# Nanobody swaps against a Pseudomonas VapC toxin

The starting design was a nanobody (VHH) modelled against the loops and helices of a VapC family toxin, part of a type II toxin-antitoxin system from an unclassified Pseudomonas. All structures and changes in binding described here were computed, not measured.

Target sequence: MVRSLFDTNILIDHLSGRPLAEQVIHAAHRPMISLITYMEVLVGAGDAKEADTLRHWMGQQFEVVPVSLDIAHEAVLLRQQRRIKLPDAIIWASARLAGAVLVTRNTKDFPETELGVRVQYHL

Starting nanobody: QLQLVESGGGLVQAGGSLRLSCTASGSPLLMGWFRQGPGKEREFVAVINWISGETYYVDSVKGRFTISRDNAKNTLYLQMNSLKSEDTAVYYCAAEAETPRTITEYWGKGTRVTVSS

Structure prediction before any mutation:
């Protein structure tokens, strides 16, 4: 199966107990997240103990993709061409350069008409 | 600029099989198929990572369609088995590939598949 790179909202849905997000993550082959998603999830931690739990979970569940210069350059172009916010542009660029599909529920910023964008559920 | 040339479309009876081909002029990262049925939006069918050969399918075609590639011929295939009338569509080859400046998505012109009952 092609690798999946999950946007931040999929992880937030999972942490909120939504069964569809759990199913999609568990079905994925060698799942990935951007360093941006890693950071965004940790920003939501209420204390150091919760942050440690989230770091462990993300490190065990996902490959965390760092932001290379190649990813940064692609993200700048995506931001300019698609009028999406820079965090979303970095997430998308990370999927593209990894040859992964971006899994999201945000069709406004990440259209399913793109070959590399998949929407697997809606809320 | 990457060019995509599809072939293999045609008329086939329900339950039949067809193989689509798409030849690429460059080196993609991902290649895949979309389709657009009469009066419908263009929808995803399948994608393959060009390097690893790993695949992903829409649920409605799993077990019936097989996406594959031949690296020597730089050609993408879609083997369609157990065809149904709802598979009637124009099938588009698509690719994601690096250019000197960015990663760009390319599209073929499409090939028509008609499944008769």
């Amino acid at each position: 199966m092609v690798r999946s790179l999950f946007d931040t909202n999929i992880l937030i849905d999972h942490l909120s107990g939504r069964p569809l997000a759990e199913q999609v993550i568990h079905a994925a082959h060698r799942p990935m997240i951007s360093l941006i998603t890693y950071m965004e999830v940790l920003v939501g931690a209420g204390d150091a103990k919760e942050a440690d739990t989230l770091r462990h979970w993300m490190g065990q569940q996902f490959e965390v993709v760092p932001v290379s210069l190649d990813i940064a350059h692609e993200a700048v172009l995506l931001r300019q061409q698609r009028r999406i916010k820079l965090p979303d542009a970095i997430i998308w660029a990370s999927a593209r350069l990894a040859g992964a599909v971006l899994v999201t529920r945000n069709t406004k910023d990440f259209p399913e008409t793109e070959l590399g964008v998949r929407v697997q559920y809606h809320l | 600029q990457l060019q995509l040339v599809e072939s293999g479309g045609g008329l086939v009876q329900a339950g039949g099989s067809l193989r689509l081909s798409c030849t690429a002029s460059g080196s993609p990262l991902l290649m895949g198929w979309f389709r657009q049925g009469p009066g419908k939006e263009r929808e995803f069918v399948a994608v393959i990572n060009w390097i690893s050969g790993e695949t992903y399918y829409v649920d409605s075609v799993k077990g019936r369609f097989t996406i594959s590639r031949d690296n020597a011929k730089n050609t993408l295939y879609l083997q369609m088995n157990s065809l149904k009338s709802e598979d009637t569509a124009v099938y588009y080859c698509a690719a994601e590939a690096e250019t000197p400046r960015t990663i760009t998505e390319y599209w073929g012109k499409g090939t028509r598949v008609t499944v008769s009952s």

Residues are numbered sequentially along each chain, without an antibody numbering scheme.

The nanobody's Phe34, Val47 and Glu105 gathered around Leu115 in a target loop, with Glu105 and Glu96 close to that loop's Glu114. Binder Glu96 also formed a salt bridge with target Arg96, while binder Thr102 and Ile103 met the helical surface around target Glu74. Elsewhere, the binder's Glu54, Thr55 and Tyr56 ran along the target's N-terminus, its Phe44 lay against target Arg118, and its Leu30 and Asn49 met target Gly99.

## Candidate 1: I103Q

Replacing binder Ile103 with glutamine weakened predicted binding. The isoleucine had rested against target Glu74, Arg96 and Leu97, with its backbone hydrogen-bonded to Glu74 and Arg96. The variant could not be placed reliably, but a polar amide may be a poor cover for this patch. The starting design remained the current lead.

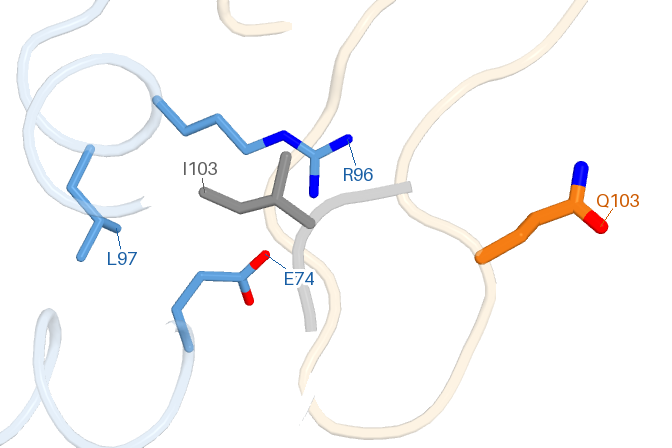
I103Q laid onto the earlier design's pose, with the old side chain gray, the new one orange, and target Glu74, Arg96 and Leu97 blue. Throughout, dashed lines are the polar contacts of just the one model drawn; a bond that most other predictions lack is treated as absent in the text.

## Candidate 2: E105Q

With glutamine in place of binder Glu105, computed binding went up sharply. The glutamate had lain against target Glu114 and Leu115, hydrogen-bonding to the Leu115 backbone but bringing like charges together. Glutamine kept those contacts without the charge and added a hydrogen bond to the backbone of target Thr113.

Relief of repulsion probably contributed, as did an amide that can donate hydrogen bonds where a carboxylate only accepts them. Elsewhere, binder Leu30 gained contact with target Leu115, and binder Tyr56 lost its hydrogen bond to target Gln120. This candidate became the current lead.

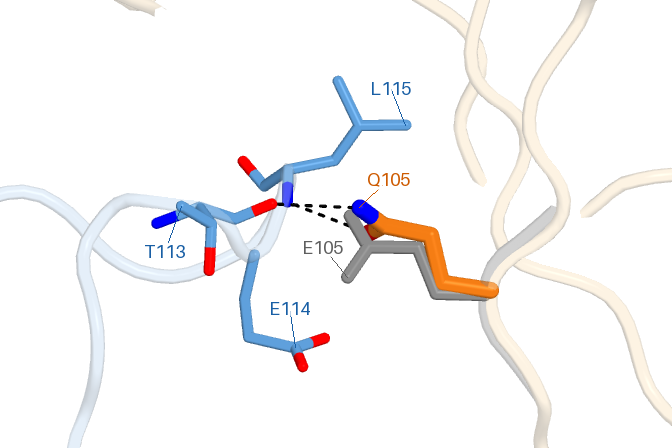
E105Q beside target Thr113, Glu114 and Leu115.

## Candidate 3: L30I

The swap of binder Leu30 to isoleucine underperformed the current lead in silico and was dropped. Leucine had touched target Leu115, whereas isoleucine reached both Gly99 and Leu115. Binder Phe44 gained contact with target Leu115, and binder Ala94 lost it. Branching nearer the backbone may have shifted the fit, though the contacts give no clear reason for the decline.

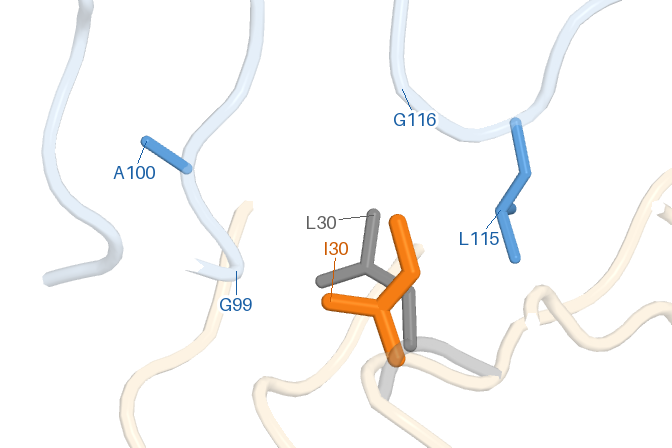
L30I with target Gly99, Ala100, Leu115 and Gly116.

## Candidate 4: Q105K

Lysine in place of binder Gln105 made the nanobody far less likely to bind, by the model. Glutamine had hydrogen-bonded to the backbone of target Thr113 and Leu115, and no dependable arrangement emerged for lysine. Although a positive charge near target Glu114 might look attractive, the loop seems to favor the amide's length and bonding geometry. Gln105 stayed.

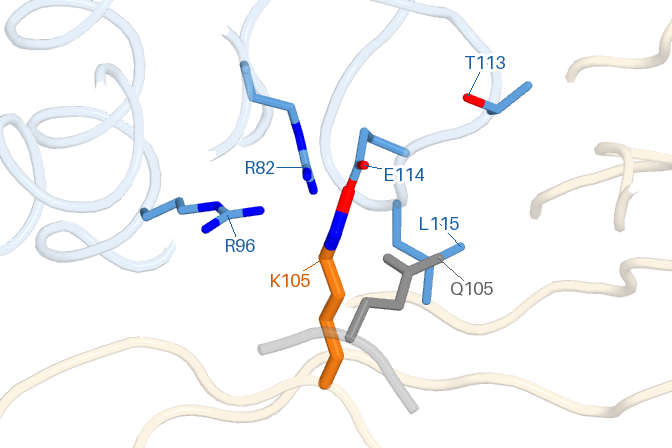
Q105K with target Arg82, Arg96, Thr113, Glu114 and Leu115.

## Candidate 5: I103L

Changing binder Ile103 to leucine was predicted to diminish binding, so isoleucine was retained. Leucine kept the backbone hydrogen bonds and the contacts with target Glu74, Arg96 and Leu97, and binder Tyr56 regained its bond to target Gln120. The contacts do not explain the loss. Isoleucine's beta-branched shape may fit more closely or steady the binder loop.

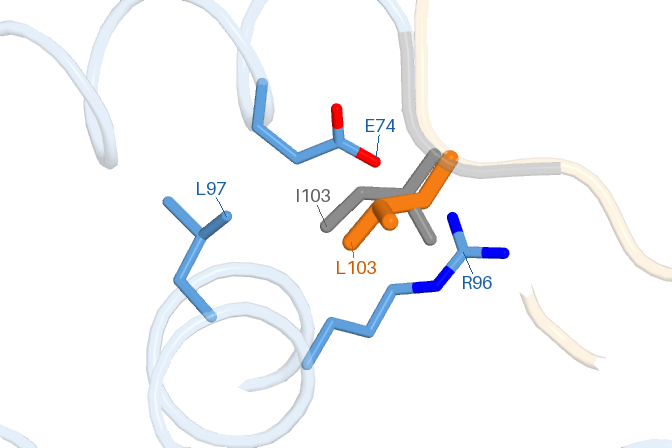
I103L next to target Glu74, Arg96 and Leu97.

## Candidate 6: E96W

When binder Glu96 became tryptophan, computed binding went down steeply. The glutamate had formed a salt bridge with target Arg96 while sitting near the like charge of target Glu114. The variant's placement was uncertain, but losing the bridge and adding a bulky ring probably outweighed any relief from repulsion. The current lead was unchanged.

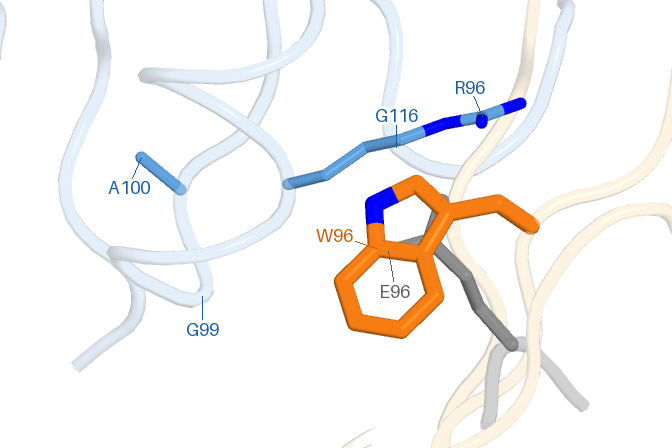
E96W among target Arg96, Gly99, Ala100 and Gly116.

## Candidate 7: V47Y

Tyrosine in place of binder Val47 gave much weaker predicted binding and was set aside. Valine had supplied a compact nonpolar surface against target Leu115. The model settled on no convincing complex with tyrosine, whose larger ring plausibly crowded the space that the target leucine occupied.

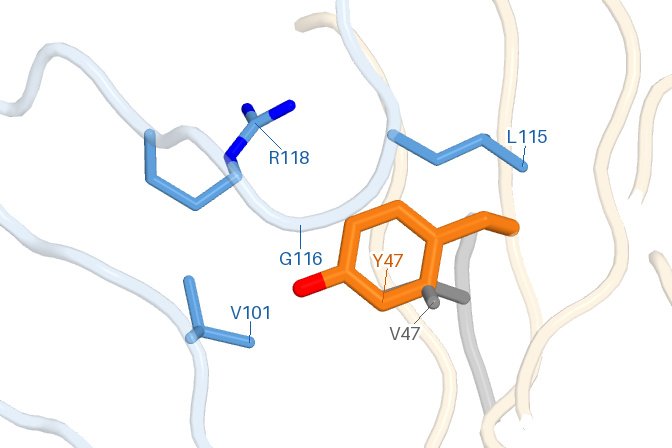
V47Y with target Val101, Leu115, Gly116 and Arg118.

## Candidate 8: E54D

Shortening binder Glu54 to aspartate left computed binding about level. Aspartate still lay against target Met1 and Val2 but lacked glutamate's hydrogen bond to target His29, which suggests that this bond contributed little. The current lead kept Glu54.

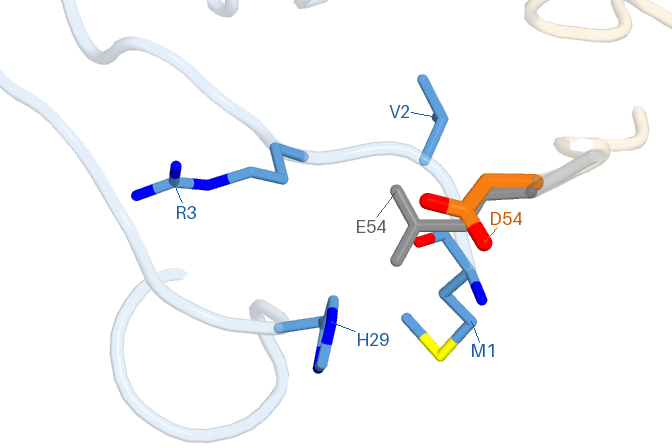
E54D near target Met1, Val2, Arg3 and His29.

## Candidate 9: I51K

Swapping binder Ile51 for lysine was predicted to boost binding. Neither residue made lasting contact with the target, and the only change elsewhere was that binder Ala94 lost contact with target Leu115. The contacts leave the gain unexplained, although an indirect effect on loop shape or overall charge is possible. The current lead now carried E105Q+I51K.

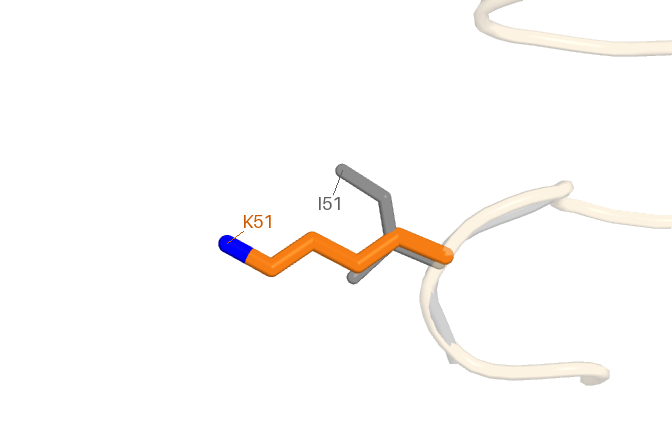
I51K, with no target residue close enough to be drawn.

## Candidate 10: I103M

With methionine replacing binder Ile103, the candidate underperformed in silico. Methionine still touched target Glu74, Arg96 and Leu97, and binder Ala94 returned to target Leu115, but the backbone hydrogen bonds from position 103 disappeared. A more flexible side chain may have held the backbone less well in place. Ile103 stayed.

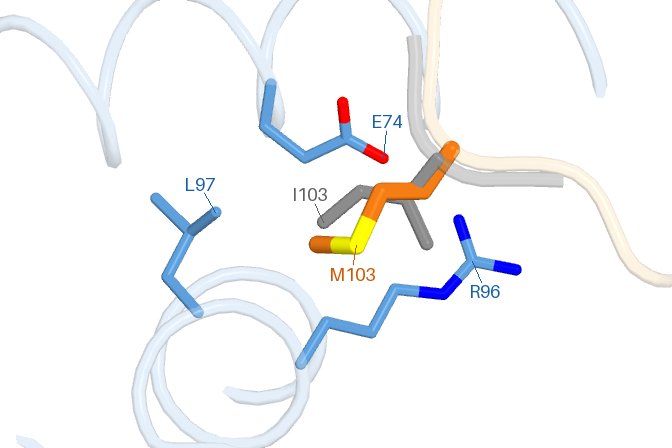
I103M alongside target Glu74, Arg96 and Leu97.

## Candidate 11: T102I

Exchanging binder Thr102 for isoleucine made little difference to predicted binding. Threonine had hydrogen-bonded to target Glu74 and rested on Leu77. Isoleucine gave up the bond and lay against target Leu77 and Leu78, while binder Ala94 regained contact with target Leu115. Either nonpolar contact compensated or the bond was worth little. The swap was not kept.

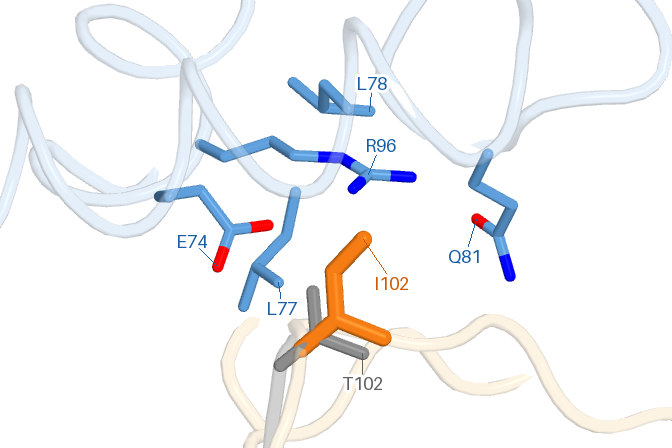
T102I with target Glu74, Leu77, Leu78, Gln81 and Arg96.

## Candidate 12: T102R

Arginine in place of binder Thr102 left the nanobody about as likely to bind, by the model. It only grazed target Glu74, Leu77 and Gln81, and no salt bridge replaced threonine's hydrogen bond to Glu74. This suggests that the threonine's contacts were dispensable. The current lead did not change.

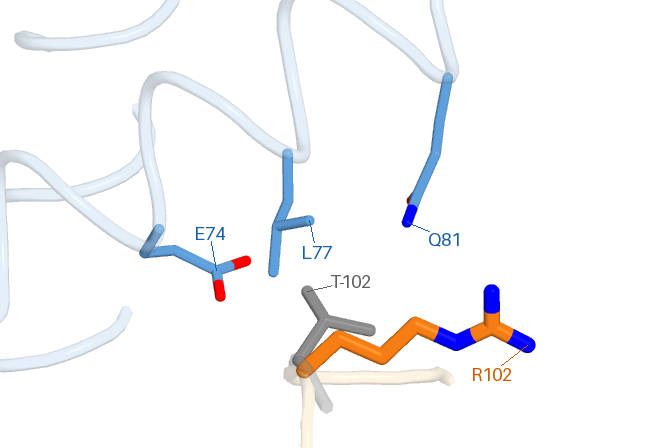
T102R near target Glu74, Leu77 and Gln81.

## Candidate 13: T102E

The swap of binder Thr102 to glutamate roughly matched the current lead in silico and was not carried forward. A hydrogen bond to target Gln81 replaced the contacts with Glu74 and Leu77, and binder Ala94 again met target Leu115. With both arginine and glutamate tolerated, charge appeared to matter little here.

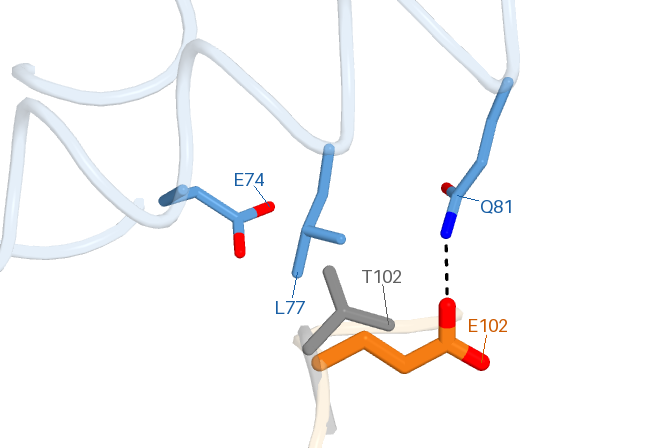
T102E beside target Glu74, Leu77 and Gln81.

## Candidate 14: E96W

Tryptophan replaced binder Glu96 again, now alongside E105Q+I51K, and predicted binding was far weaker. As before, the swap removed the salt-bridge partner of target Arg96 and yielded no trustworthy placement. Lysine at binder position 51 evidently did not make the ring acceptable, and Glu96 was retained.

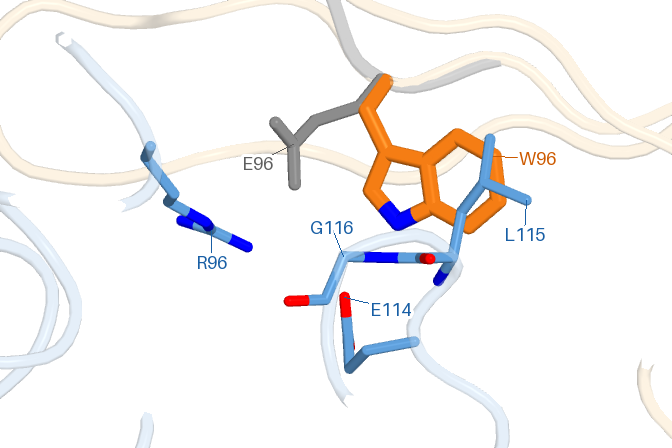
E96W laid onto the earlier design's pose, with target Arg96, Glu114, Leu115 and Gly116.

## Candidate 15: T102G

When binder Thr102 became glycine, computed binding went up. Glycine lost the hydrogen bond to target Glu74 and only brushed that residue and Leu77. Binder Ala94 regained contact with target Leu115, but that had also happened with T102I and T102E without benefit.

The contacts alone therefore do not account for the gain. Glycine allows backbone angles that are difficult for the other residues tried here, which may have eased strain beside binder Ile103. The current lead became E105Q+I51K+T102G.

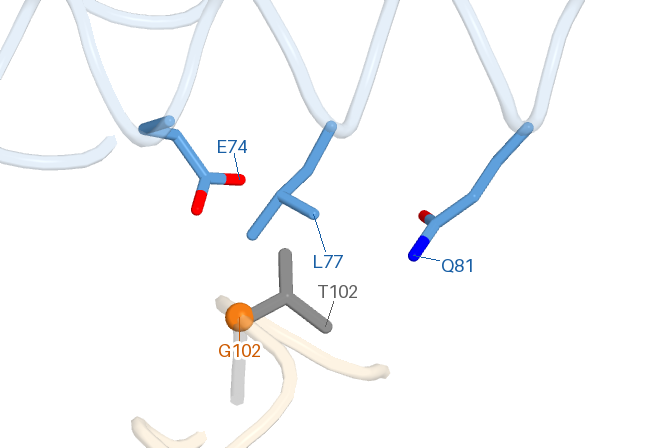
T102G with target Glu74, Leu77 and Gln81.

## Candidate 16: A94W

Enlarging binder Ala94 to tryptophan was predicted to diminish binding greatly. Alanine's methyl group had sat against target Leu115, and the variant could not be positioned with any certainty. As with V47Y, a large aromatic ring probably took up room needed by the target leucine. Ala94 stayed.

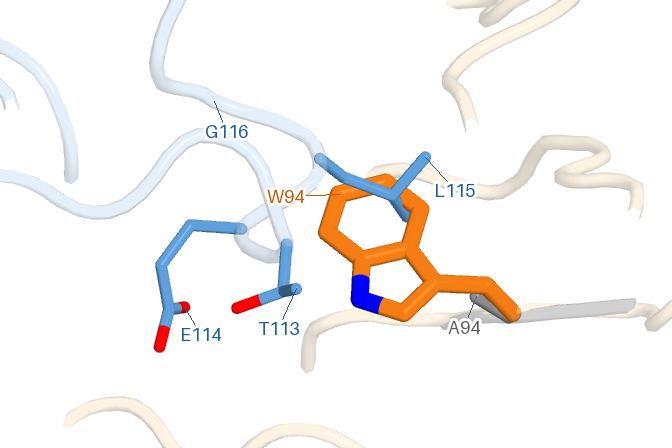
A94W laid onto the earlier design's pose, with target Thr113, Glu114, Leu115 and Gly116.

## Candidate 17: E98R

Reversing the charge of binder Glu98 with arginine left predicted binding essentially unchanged. Glutamate had made only glancing contact with target Leu97, and arginine merely skimmed Asp70 and Leu97. The position seems too peripheral for its charge to count, and the swap was not adopted.

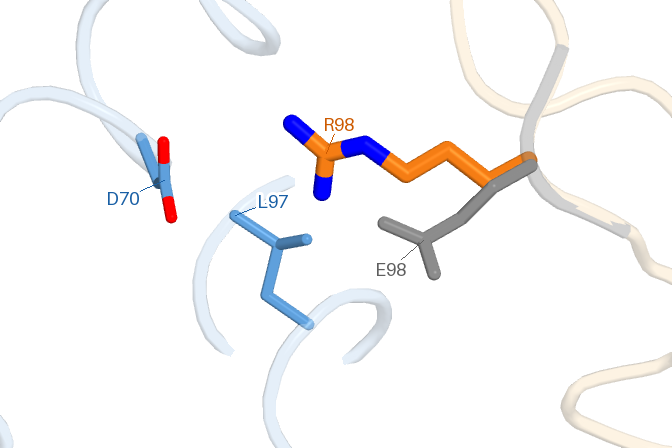
E98R near target Asp70 and Leu97.

## Candidate 18: E98M

With methionine in place of binder Glu98, computed binding held about steady. Like glutamate, it scarcely reached target Leu97, so the nonpolar side chain probably buried little extra surface. The current lead kept Glu98.

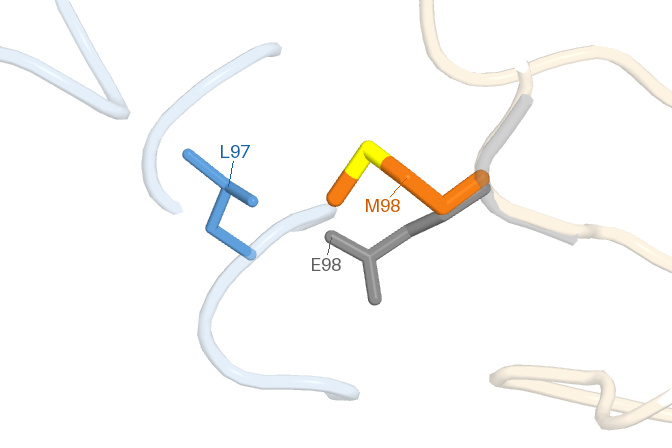
E98M next to target Leu97.

## Candidate 19: T55W

Replacing binder Thr55 with tryptophan gave a candidate on a par with the current lead in silico. The hydrogen bond to target Val2 survived, as can be expected of a bond between backbones. The ring added contact with target Met1, and binder Leu30 touched target Gly99, with no evident net benefit. Thr55 was retained.

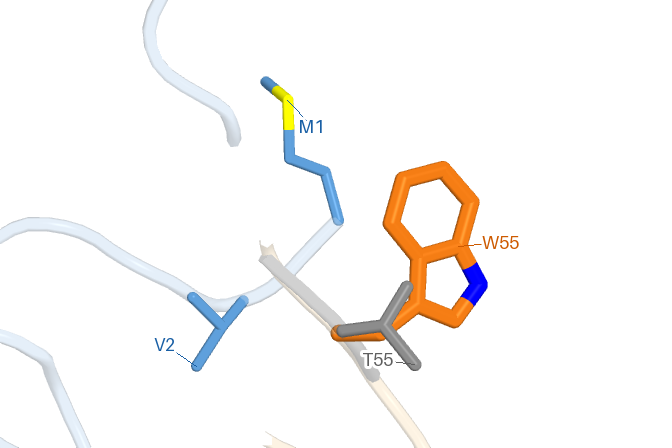
T55W beside target Met1 and Val2.

## The final design

The best design overall carried I51K+T102G+E105Q. Its predicted binding was far stronger than that of the starting design, and its interface was modelled with confidence.

Final nanobody: QLQLVESGGGLVQAGGSLRLSCTASGSPLLMGWFRQGPGKEREFVAVINWKSGETYYVDSVKGRFTISRDNAKNTLYLQMNSLKSEDTAVYYCAAEAETPRGITQYWGKGTRVTVSS

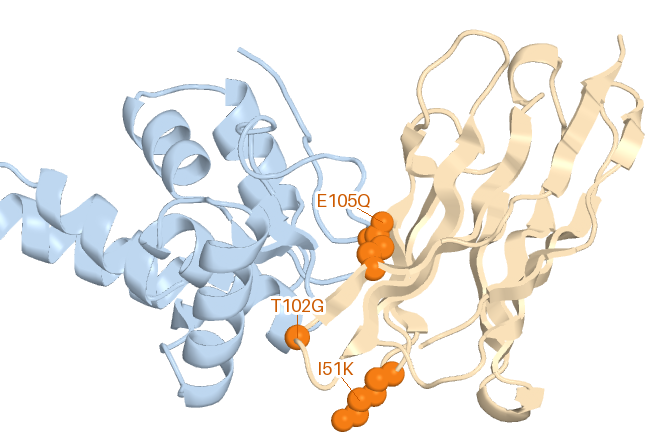
The whole final complex, with the target pale blue, the binder pale orange and the side chains that differ from the start as orange spheres.

## What the predictions favor against this target

The predictions favored a close nonpolar fit around target Leu115, supplied by binder Leu30, Phe34, Val47 and Ala94. Beside it, binder position 105 did best with a neutral amide that bonded to the target loop's backbone, and much worse with glutamate or lysine. At the target's helices, the preferred binder residues were an acidic Glu96, paired with target Arg96, and a nonpolar, beta-branched Ile103, which even leucine did not match.

The edges were more permissive. Binder positions 54, 55 and 98 tolerated the swaps tried, with position 55 holding target Val2 through its backbone. Glycine was favored at binder position 102 and lysine at 51, probably for indirect reasons. Binder Phe34, Phe44, Asn49, Tyr56 and Trp107 all contacted the target in the final model but were never varied, so their preferences remain unknown.

The predictions argue against large aromatic side chains at binder positions 47, 94 and 96, a charge at 105, isoleucine at 30, and giving up the isoleucine at 103.